# Mutations in a minibinder against a putative pre-16S rRNA nuclease

An arginine with an aspartate beside it stood out among the largely nonpolar side chains of the binding site. It lay on a strand of the target, a putative pre-16S rRNA nuclease from Actinomycetota, whose sequence here may represent a single domain.

Target sequence: MAEFRRGVRLGIDVGRARVGVARCDPDGMLAVPVETVPRSDESIARILAIAAEYEPLEYVVGLPLNLRGEDTPSTADARAFAAELAARAGAPVRLVDERLSTVTAHAALRQSGRSQKGSRSMVDQVAAVVLLQHAVDSEKRTGSPAGELVPLDQE

Starting minibinder, 90 residues: SLYELAQLMMKTLVEMAKVLKPKEKREALRYFIEAYKTQDIPESVKKDYIVMLKAMLAIIKDAIANGDDEDPDEEEVEELEEEIEEEENQ

Backbone model:
Amino acid sequence: MAEFRRGVRLGIDVGRARVGVARCDPDGMLAVPVETVPRSDESIARILAIAAEYEPLEYVVGLPLNLRGEDTPSTADARAFAAELAARAGAPVRLVDERLSTVTAHAALRQSGRSQKGSRSMVDQVAAVVLLQHAVDSEKRTGSPAGELVPLDQE
Amino acid sequence: SLYELAQLMMKTLVEMAKVLKPKEKREALRYFIEAYKTQDIPESVKKDYIVMLKAMLAIIKDAIANGDDEDPDEEEVEELEEEIEEEENQ
């Protein structure tokens, strides 16, 4: 019987304009929103600052593929973001196929956020909650980590 | 079970962010506040549960601030906020 790895995890929803951040408790009981980070050259530094408070076991980054499982420009962007995060973080990074979570709900959430006016939007953070909760629920069910490990290049 | 409650919270948060009418959002938040008060929530989860309640409240407040709530009940929103703060301070 494989056991669920106990530890805090960060969920990352990578977008062109914004990055949604979520976390879960060490037992994977409840993923919660943390922060929406502006997309910039400083995004990963902010994520690492958030991570310093929680010392995550790993990061879970969503991988946006089209419905046929093919790479898009968004896929390449997410992979590059995840690779840079992995190089700078003190913990592993995993890419989780967003099609295997509640893809329709995730896409609808992002579209709804685009139509709202206001000083802030929870949509990116809720999207990160969805992908993170799916990943931890999958690990509890299967005994194996969800998604694929982002490799580190040796120097 | 706690697992079922967590799944319902996540689903409800999604519904609040995209489809629920403003009155339904307030009703949903009230439900989860009462669940917090009446169910045996493990200590290790209480802080995160409160974070989720605050996220739900933020969605409700955003709708009012953006003019998306045609019939805002600001007295109820204030009551809900006070209840969350009371539970947080226990």
């Amino acid at each position: 019987m494989a056991e669920f790895r106990r530890g805090v995890r960060l969920g990352i929803d990578v977008g062109r304009a914004r990055v949604g951040v979520a976390r879960c408790d060490p037992d994977g009981m409840l993923a919660v929103p943390v922060e929406t980070v502006p997309r910039s050259d400083e995004s990963i530094a902010r994520i690492l600052a958030i991570a310093a408070e929680y010392e995550p076991l790993e990061y879970v980054v969503g991988l946006p593929l089209n419905l046929r499982g093919e790479d898009t420009p968004s896929t390449a962007d997410a992979r590059a973001f995840a690779a840079e995060l992995a190089a700078r973080a003190g913990a592993p990074v995993r890419l989780v196929d967003e099609r295997l979570s509640t893809v329709t709900a995730h896409a609808a959430l992002r579209q709804s956020g685009r139509s709202q006016k206001g000083s802030r939007s929870m949509v990116d953070q809720v999207a990160a909650v969805v992908l993170l909760q799916h990943a931890v629920d999958s690990e509890k069910r299967t005994g194996s980590p969800a998604g694929e490990l982002v490799p580190l290049d040796q120097e | 079970s706690l697992y079922e409650l967590a799944q319902l919270m996540m689903k409800t948060l999604v519904e609040m962010a995209k489809v629920l009418k403003p009155k339904e959002k307030r009703e949903a938040l009230r439900y989860f506040i009462e669940a917090y008060k009446t169910q045996d929530i493990p200590e290790s989860v209480k802080k995160d549960y409160i974070v989720m309640l605050k996220a739900m409240l933020a969605i409700i407040k955003d709708a009012i601030a953006n003019g998306d709530d045609e019939d805002p009940d600001e007295e109820e929103v204030e009551e809900l906020e006070e209840e969350i703060e009371e539970e947080e301070n226990q």

All structures and effects on binding were predicted by computation, and none was measured.

The starting binder met the target through helices 1 and 3. Each trial mutated the best design so far, called the reference, and was compared with it.

## Trial 1: L13Q

Predicted binding by the L13Q variant fell far behind that of the starting design. In helix 1, the binder's Leu13 had rested against target Val126. The variant could not be placed on the target with confidence, so its contacts were unknown, but a polar amide was probably a poor partner for that valine. Leu13 was retained.

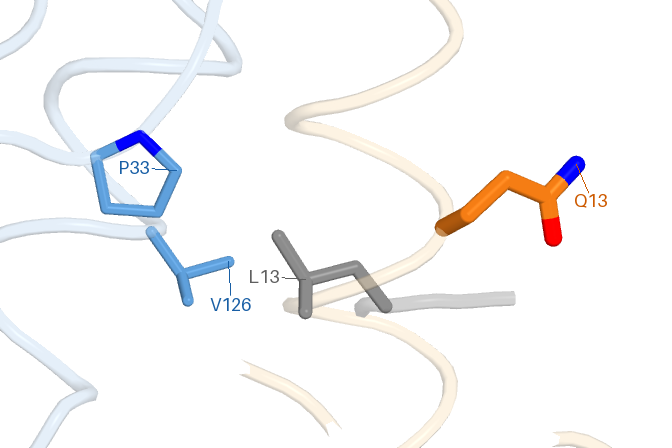
L13Q laid onto the earlier design's pose, with the old side chain in gray, the new one in orange, and target Pro33 and Val126 in blue. Only one of the repeated predictions is pictured each time, with dashes for its possible hydrogen bonds; the description keeps to bonds found in a majority of the models.

## Trial 2: Q7G and D48I

With Q7G and D48I, the binder was predicted to hold the target far more loosely. Gln7 in helix 1 had made a hydrogen bond to target Asp137, and Asp48 in helix 3 a salt bridge to target Arg23. Neither new side chain could supply those interactions, and no reliable pose emerged. The trial did not separate the two mutations, and both were dropped.

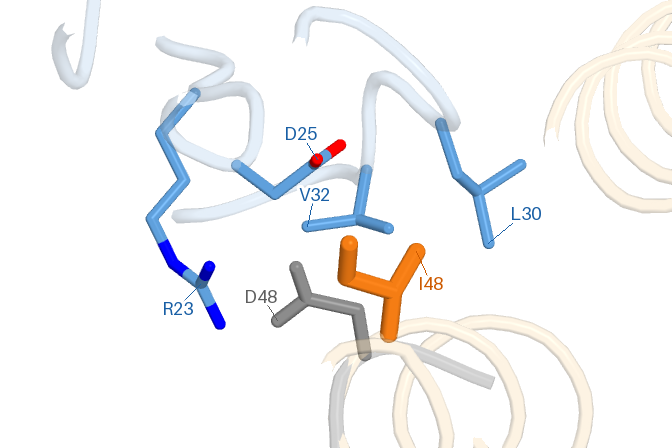
D48I overlaid on the earlier design's pose, with target Arg23, Asp25, Leu30 and Val32.

## Trial 3: D48V

On its own, D48V badly hurt predicted binding. Asp48 had sat near the like charge of target Asp25, so a neutral residue might have eased repulsion, but valine also gave up the pairing with target Arg23. The salt bridge seemed to outweigh that repulsion, although the variant had no trustworthy pose to confirm this. Asp48 stayed.

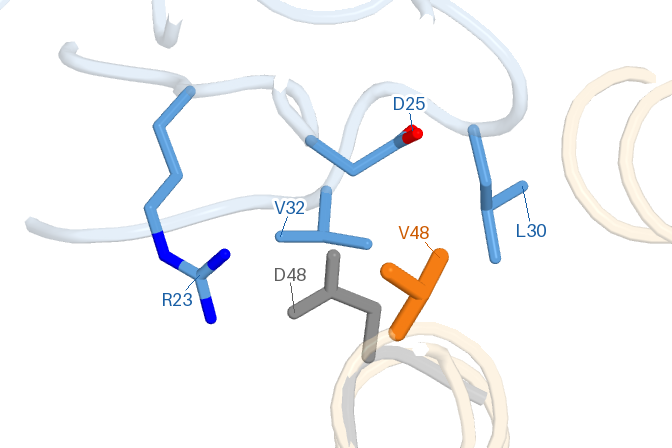
D48V laid onto the earlier design's pose, near target Arg23, Asp25, Leu30 and Val32.

## Trial 4: K18F

Modelled binding by the K18F variant far surpassed that of the reference. Lys18 in helix 1 had leaned on target Leu109. Phenylalanine kept that contact and also reached target Ala105, Ala108 and Val123, while binder Asp48 gained contact with target Val32. An aromatic ring probably suited this nonpolar patch better than a flexible, charged chain. K18F was carried forward.

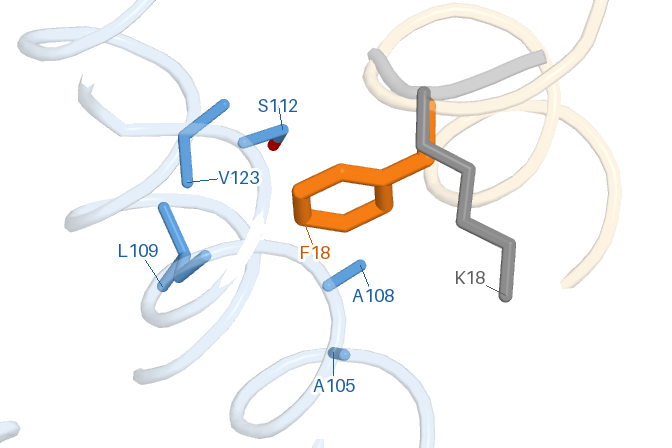
K18F among target Ala105, Ala108, Leu109, Ser112 and Val123.

## Trial 5: V51K

V51K on this binder gave much looser predicted binding. Val51 in helix 3 had touched target Val32, and lysine did too, so the contacts did not explain the loss. A positive charge near target Arg23 may have been costly in this particular design. The mutation was not kept.

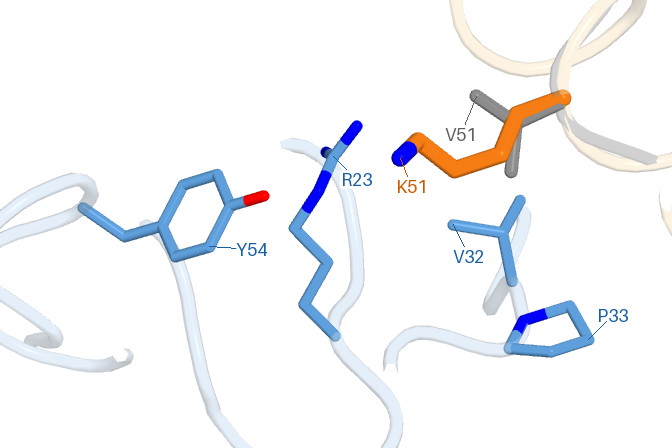
V51K with target Arg23, Val32, Pro33 and Tyr54.

## Trial 6: F18I

F18I neither helped nor hurt computed binding appreciably. Isoleucine still met target Ala108 and Leu109 but no longer reached Ala105 or Val123. The ring's wider reach therefore appeared unnecessary for the advantage over lysine. The reference kept Phe18.

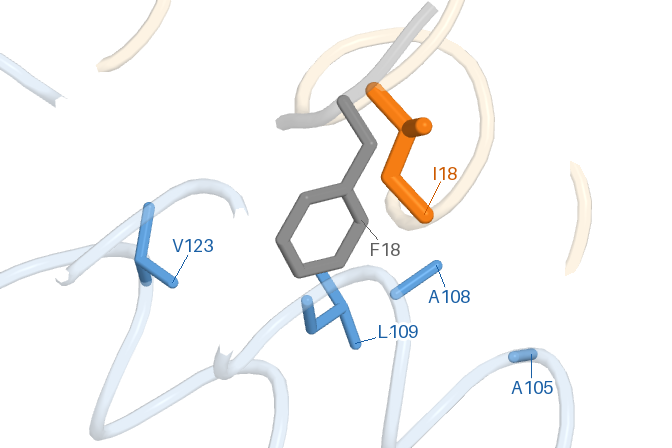
F18I beside target Ala105, Ala108, Leu109 and Val123.

## Trial 7: M10I

Predicted binding by the M10I variant exceeded that of the reference. Met10 in helix 1 had lain against target Gln133, and isoleucine added target Leu30 and Val129. Elsewhere, binder Phe18 lost contact with target Leu109. In this background, the branched side chain may have fitted better between the target's loop and helix. M10I joined the reference.

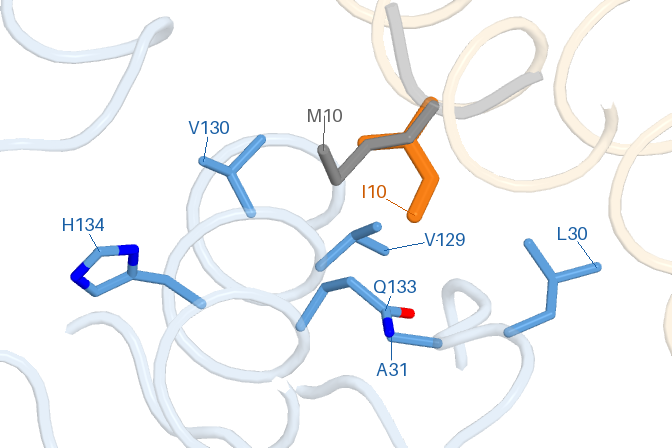
M10I with target Leu30, Ala31, Val129, Val130, Gln133 and His134.

## Trial 8: M9Y

Carrying M9Y, the binder was expected to bind far more weakly. Met9 in helix 1 had only grazed target Leu30. Tyrosine made fuller contact with it, but the neighbouring binder residue Ile10 lost both target Leu30 and Val129. The bulky ring may have gained its contact by disturbing the fit next door. Met9 was retained.

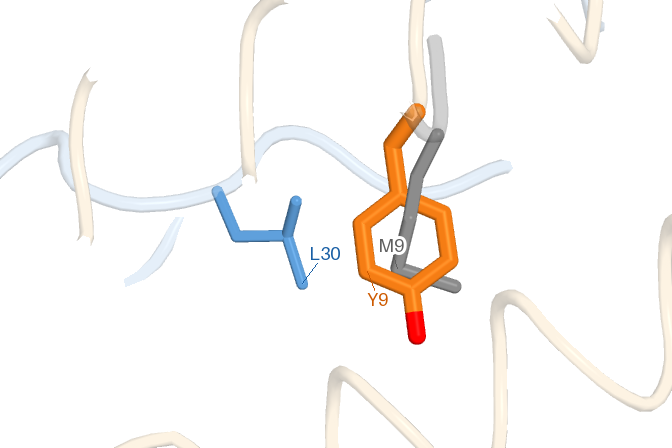
M9Y next to target Leu30.

## Trial 9: L2F and A55F

Together, L2F and A55F helped predicted binding. In helix 1, Leu2 had met target Met29, and Phe2 extended to Leu30 as well. In helix 3, Ala55 had touched target Pro33, and Phe55 also reached Met122, Gln125 and Val126.

Other binder residues adjusted: Met9, Pro42 and Val45 gained contact with target Leu30, Met29 and Asp25, respectively, while Met52 lost target Leu30 and Ala58 lost target Met122. The larger side chains plausibly covered more nonpolar surface, but neither could be credited alone. Both were carried forward.

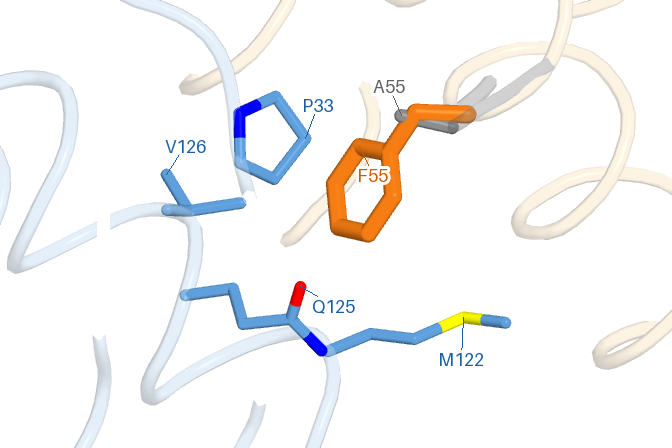
A55F with target Pro33, Met122, Gln125 and Val126.

## Trial 10: Y3K and D62H

Computed binding by the variant with Y3K and D62H resembled that of the reference. Tyr3 in helix 1 had brushed target Asp137, whereas lysine found no lasting partner. Asp62 in helix 3 had contacted target Gly118, Ser119 and Met122, with a hydrogen bond to the Ser119 backbone. Histidine stayed against Ser119 and Met122 without that bond, and binder Gln7 lost its hydrogen bond to target Asp137. Neither bond seemed essential here, and the mutations were set aside.

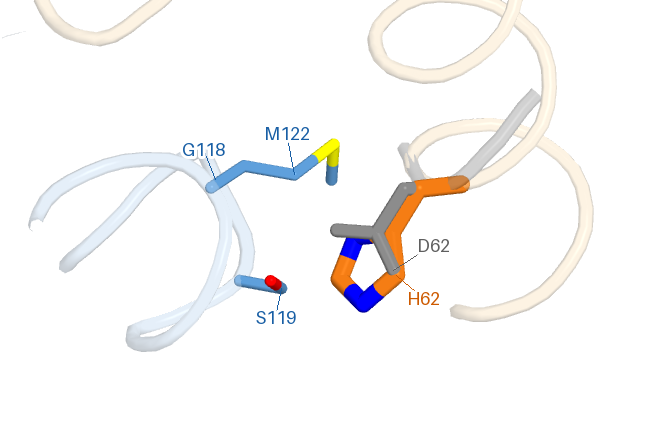
D62H near target Gly118, Ser119 and Met122.

## Trial 11: V51K

On the updated reference, V51K was predicted to leave binding about as tight as before. Valine and lysine again both contacted target Val32. The same mutation had been very damaging before M10I, L2F and A55F were added, so their contacts may have made the interface more tolerant. The local contacts did not account for the difference, and Val51 stayed.

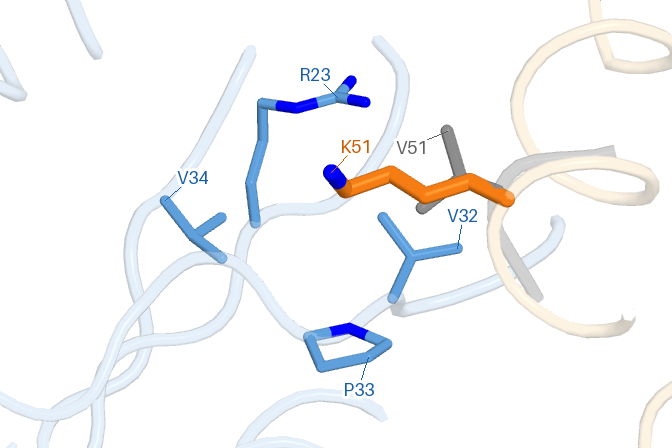
V51K with target Arg23, Val32, Pro33 and Val34.

## Trial 12: F18N and V19Y

F18N with V19Y made little difference to modelled binding. In the current reference, Phe18 lay against target Val103, His106 and Val123, while asparagine met Ala108 and Leu109 instead. Next along helix 1, Val19 had skimmed target His106, and tyrosine made no consistent contact. Tolerance of a small polar residue suggested that position 18 did not need a large hydrophobe, at least in this combination. Neither mutation was kept.

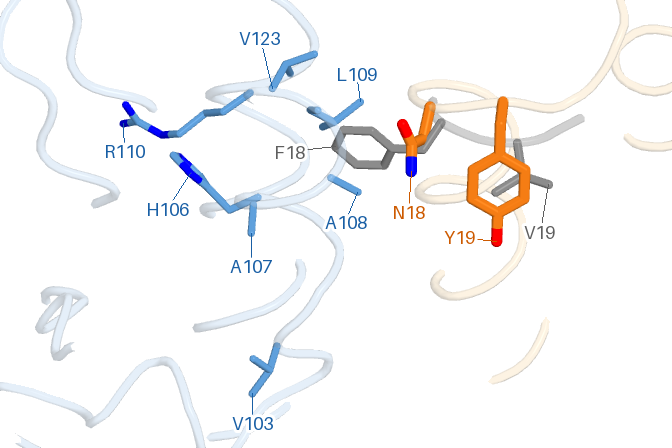
F18N and V19Y with target Val103, His106, Ala108, Leu109, Val123 and their neighbours.

## Trial 13: D62E and D68E

Predicted binding with D62E and D68E was close to that of the reference. Glu62 preserved the charge and the contacts with target Gly118, Ser119 and Met122, but not the backbone hydrogen bond. Asp68, in a binder loop, had lightly touched target Lys117 and Gly118, and glutamate held no stable contact. This edge of the site again appeared permissive, and the reference was unchanged.

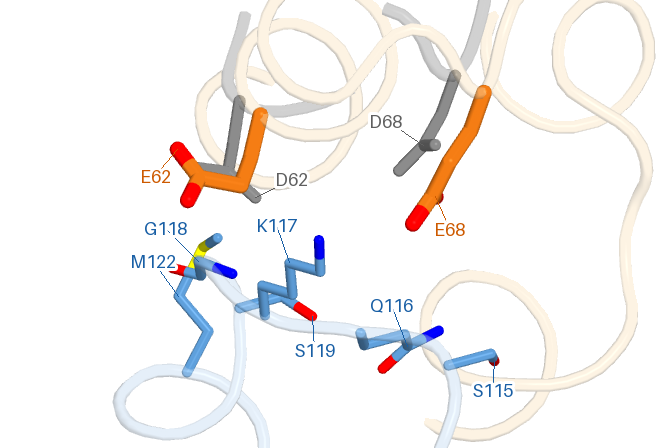
D62E and D68E near target Ser115, Gln116, Lys117, Gly118, Ser119 and Met122.

## Trial 14: F18M

With F18M, the binder was expected to hold the target much as the reference did. Methionine exchanged the ring's contacts with target Val103, His106 and Val123 for Ala108 and Leu109, and binder Met52 regained target Leu30. Since variants with several uncharged residues had now matched phenylalanine, the gain from K18F may have owed more to removing lysine than to adding a ring. Phe18 remained.

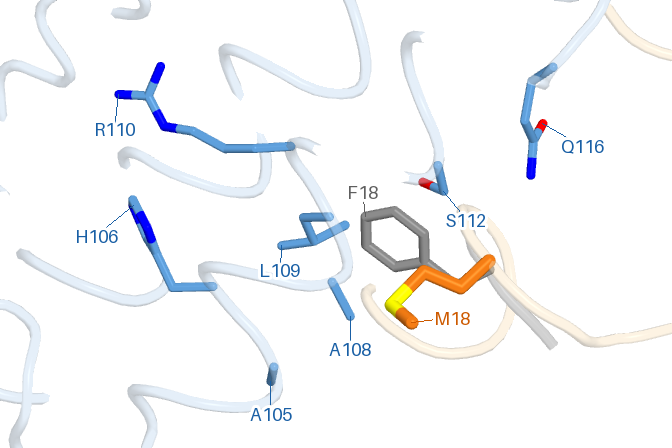
F18M with target Ala105, His106, Ala108, Leu109 and nearby residues.

## Trial 15: I10M

The reversion I10M neither improved nor weakened predicted binding to any clear degree. Like isoleucine, methionine contacted target Val129 and Gln133, but it traded Leu30 for Val130. Binder Tyr3 gained target Asp137, binder Met9 lost target Leu30, and binder Met52 exchanged target Pro33 for Leu30. Isoleucine's earlier advantage apparently depended on the background, fading once Phe2 and Phe55 were present. Ile10 was retained.

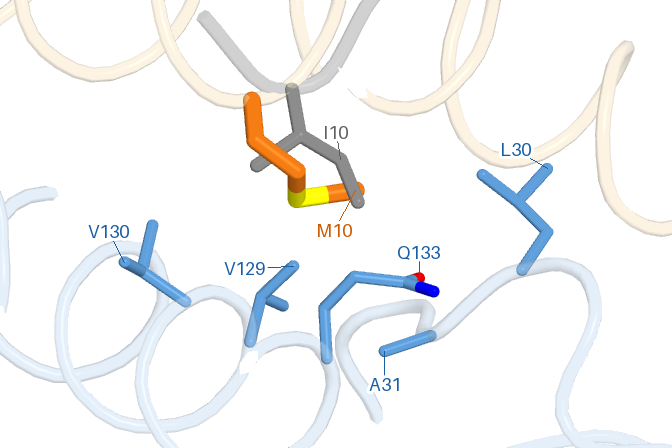
I10M with target Leu30, Ala31, Val129, Val130 and Gln133.

## The design with L2F, M10I, K18F and A55F

The best design overall came from trial 9. Its predicted binding was far better than that of the start, and its interface was modelled with confidence.

Final sequence: SFYELAQLMIKTLVEMAFVLKPKEKREALRYFIEAYKTQDIPESVKKDYIVMLKFMLAIIKDAIANGDDEDPDEEEVEELEEEIEEEENQ

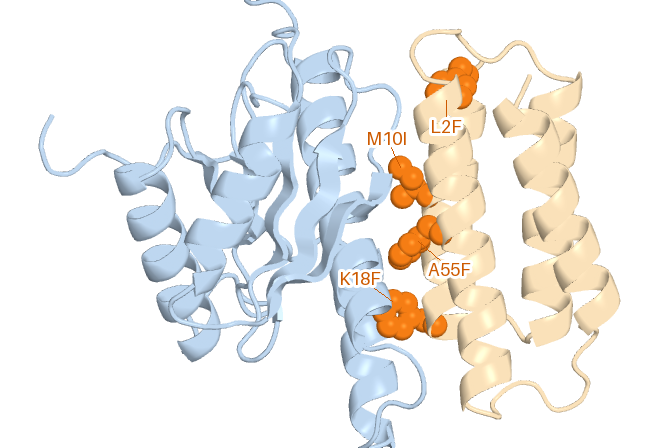
The whole final complex, with the target in pale blue, the binder in pale orange, and the side chains that differ from the start as orange spheres.

## What the target wanted from a binder

The predictions favored a broad nonpolar face on helices 1 and 3, together with an acidic residue at binder position 48 to pair with target Arg23. On helix 1, they favored leucine at 13 against target Val126, and isoleucine or, in the later background, methionine at 10 near target Val129 and Gln133. Position 18 did best with an uncharged side chain and accepted several shapes. Phenylalanines at binder positions 2 and 55 were favored as a pair, the first at target Met29 and Leu30, the second between target Pro33, Met122 and Val126. Binder positions 3, 19, 62 and 68 tolerated the substitutions tried.

The predictions argued against glutamine at binder position 13, a hydrophobe in place of Asp48, lysine at 18 and tyrosine at 9. Valine was the safer choice at 51, where lysine was tolerated only after the interface had been extended elsewhere.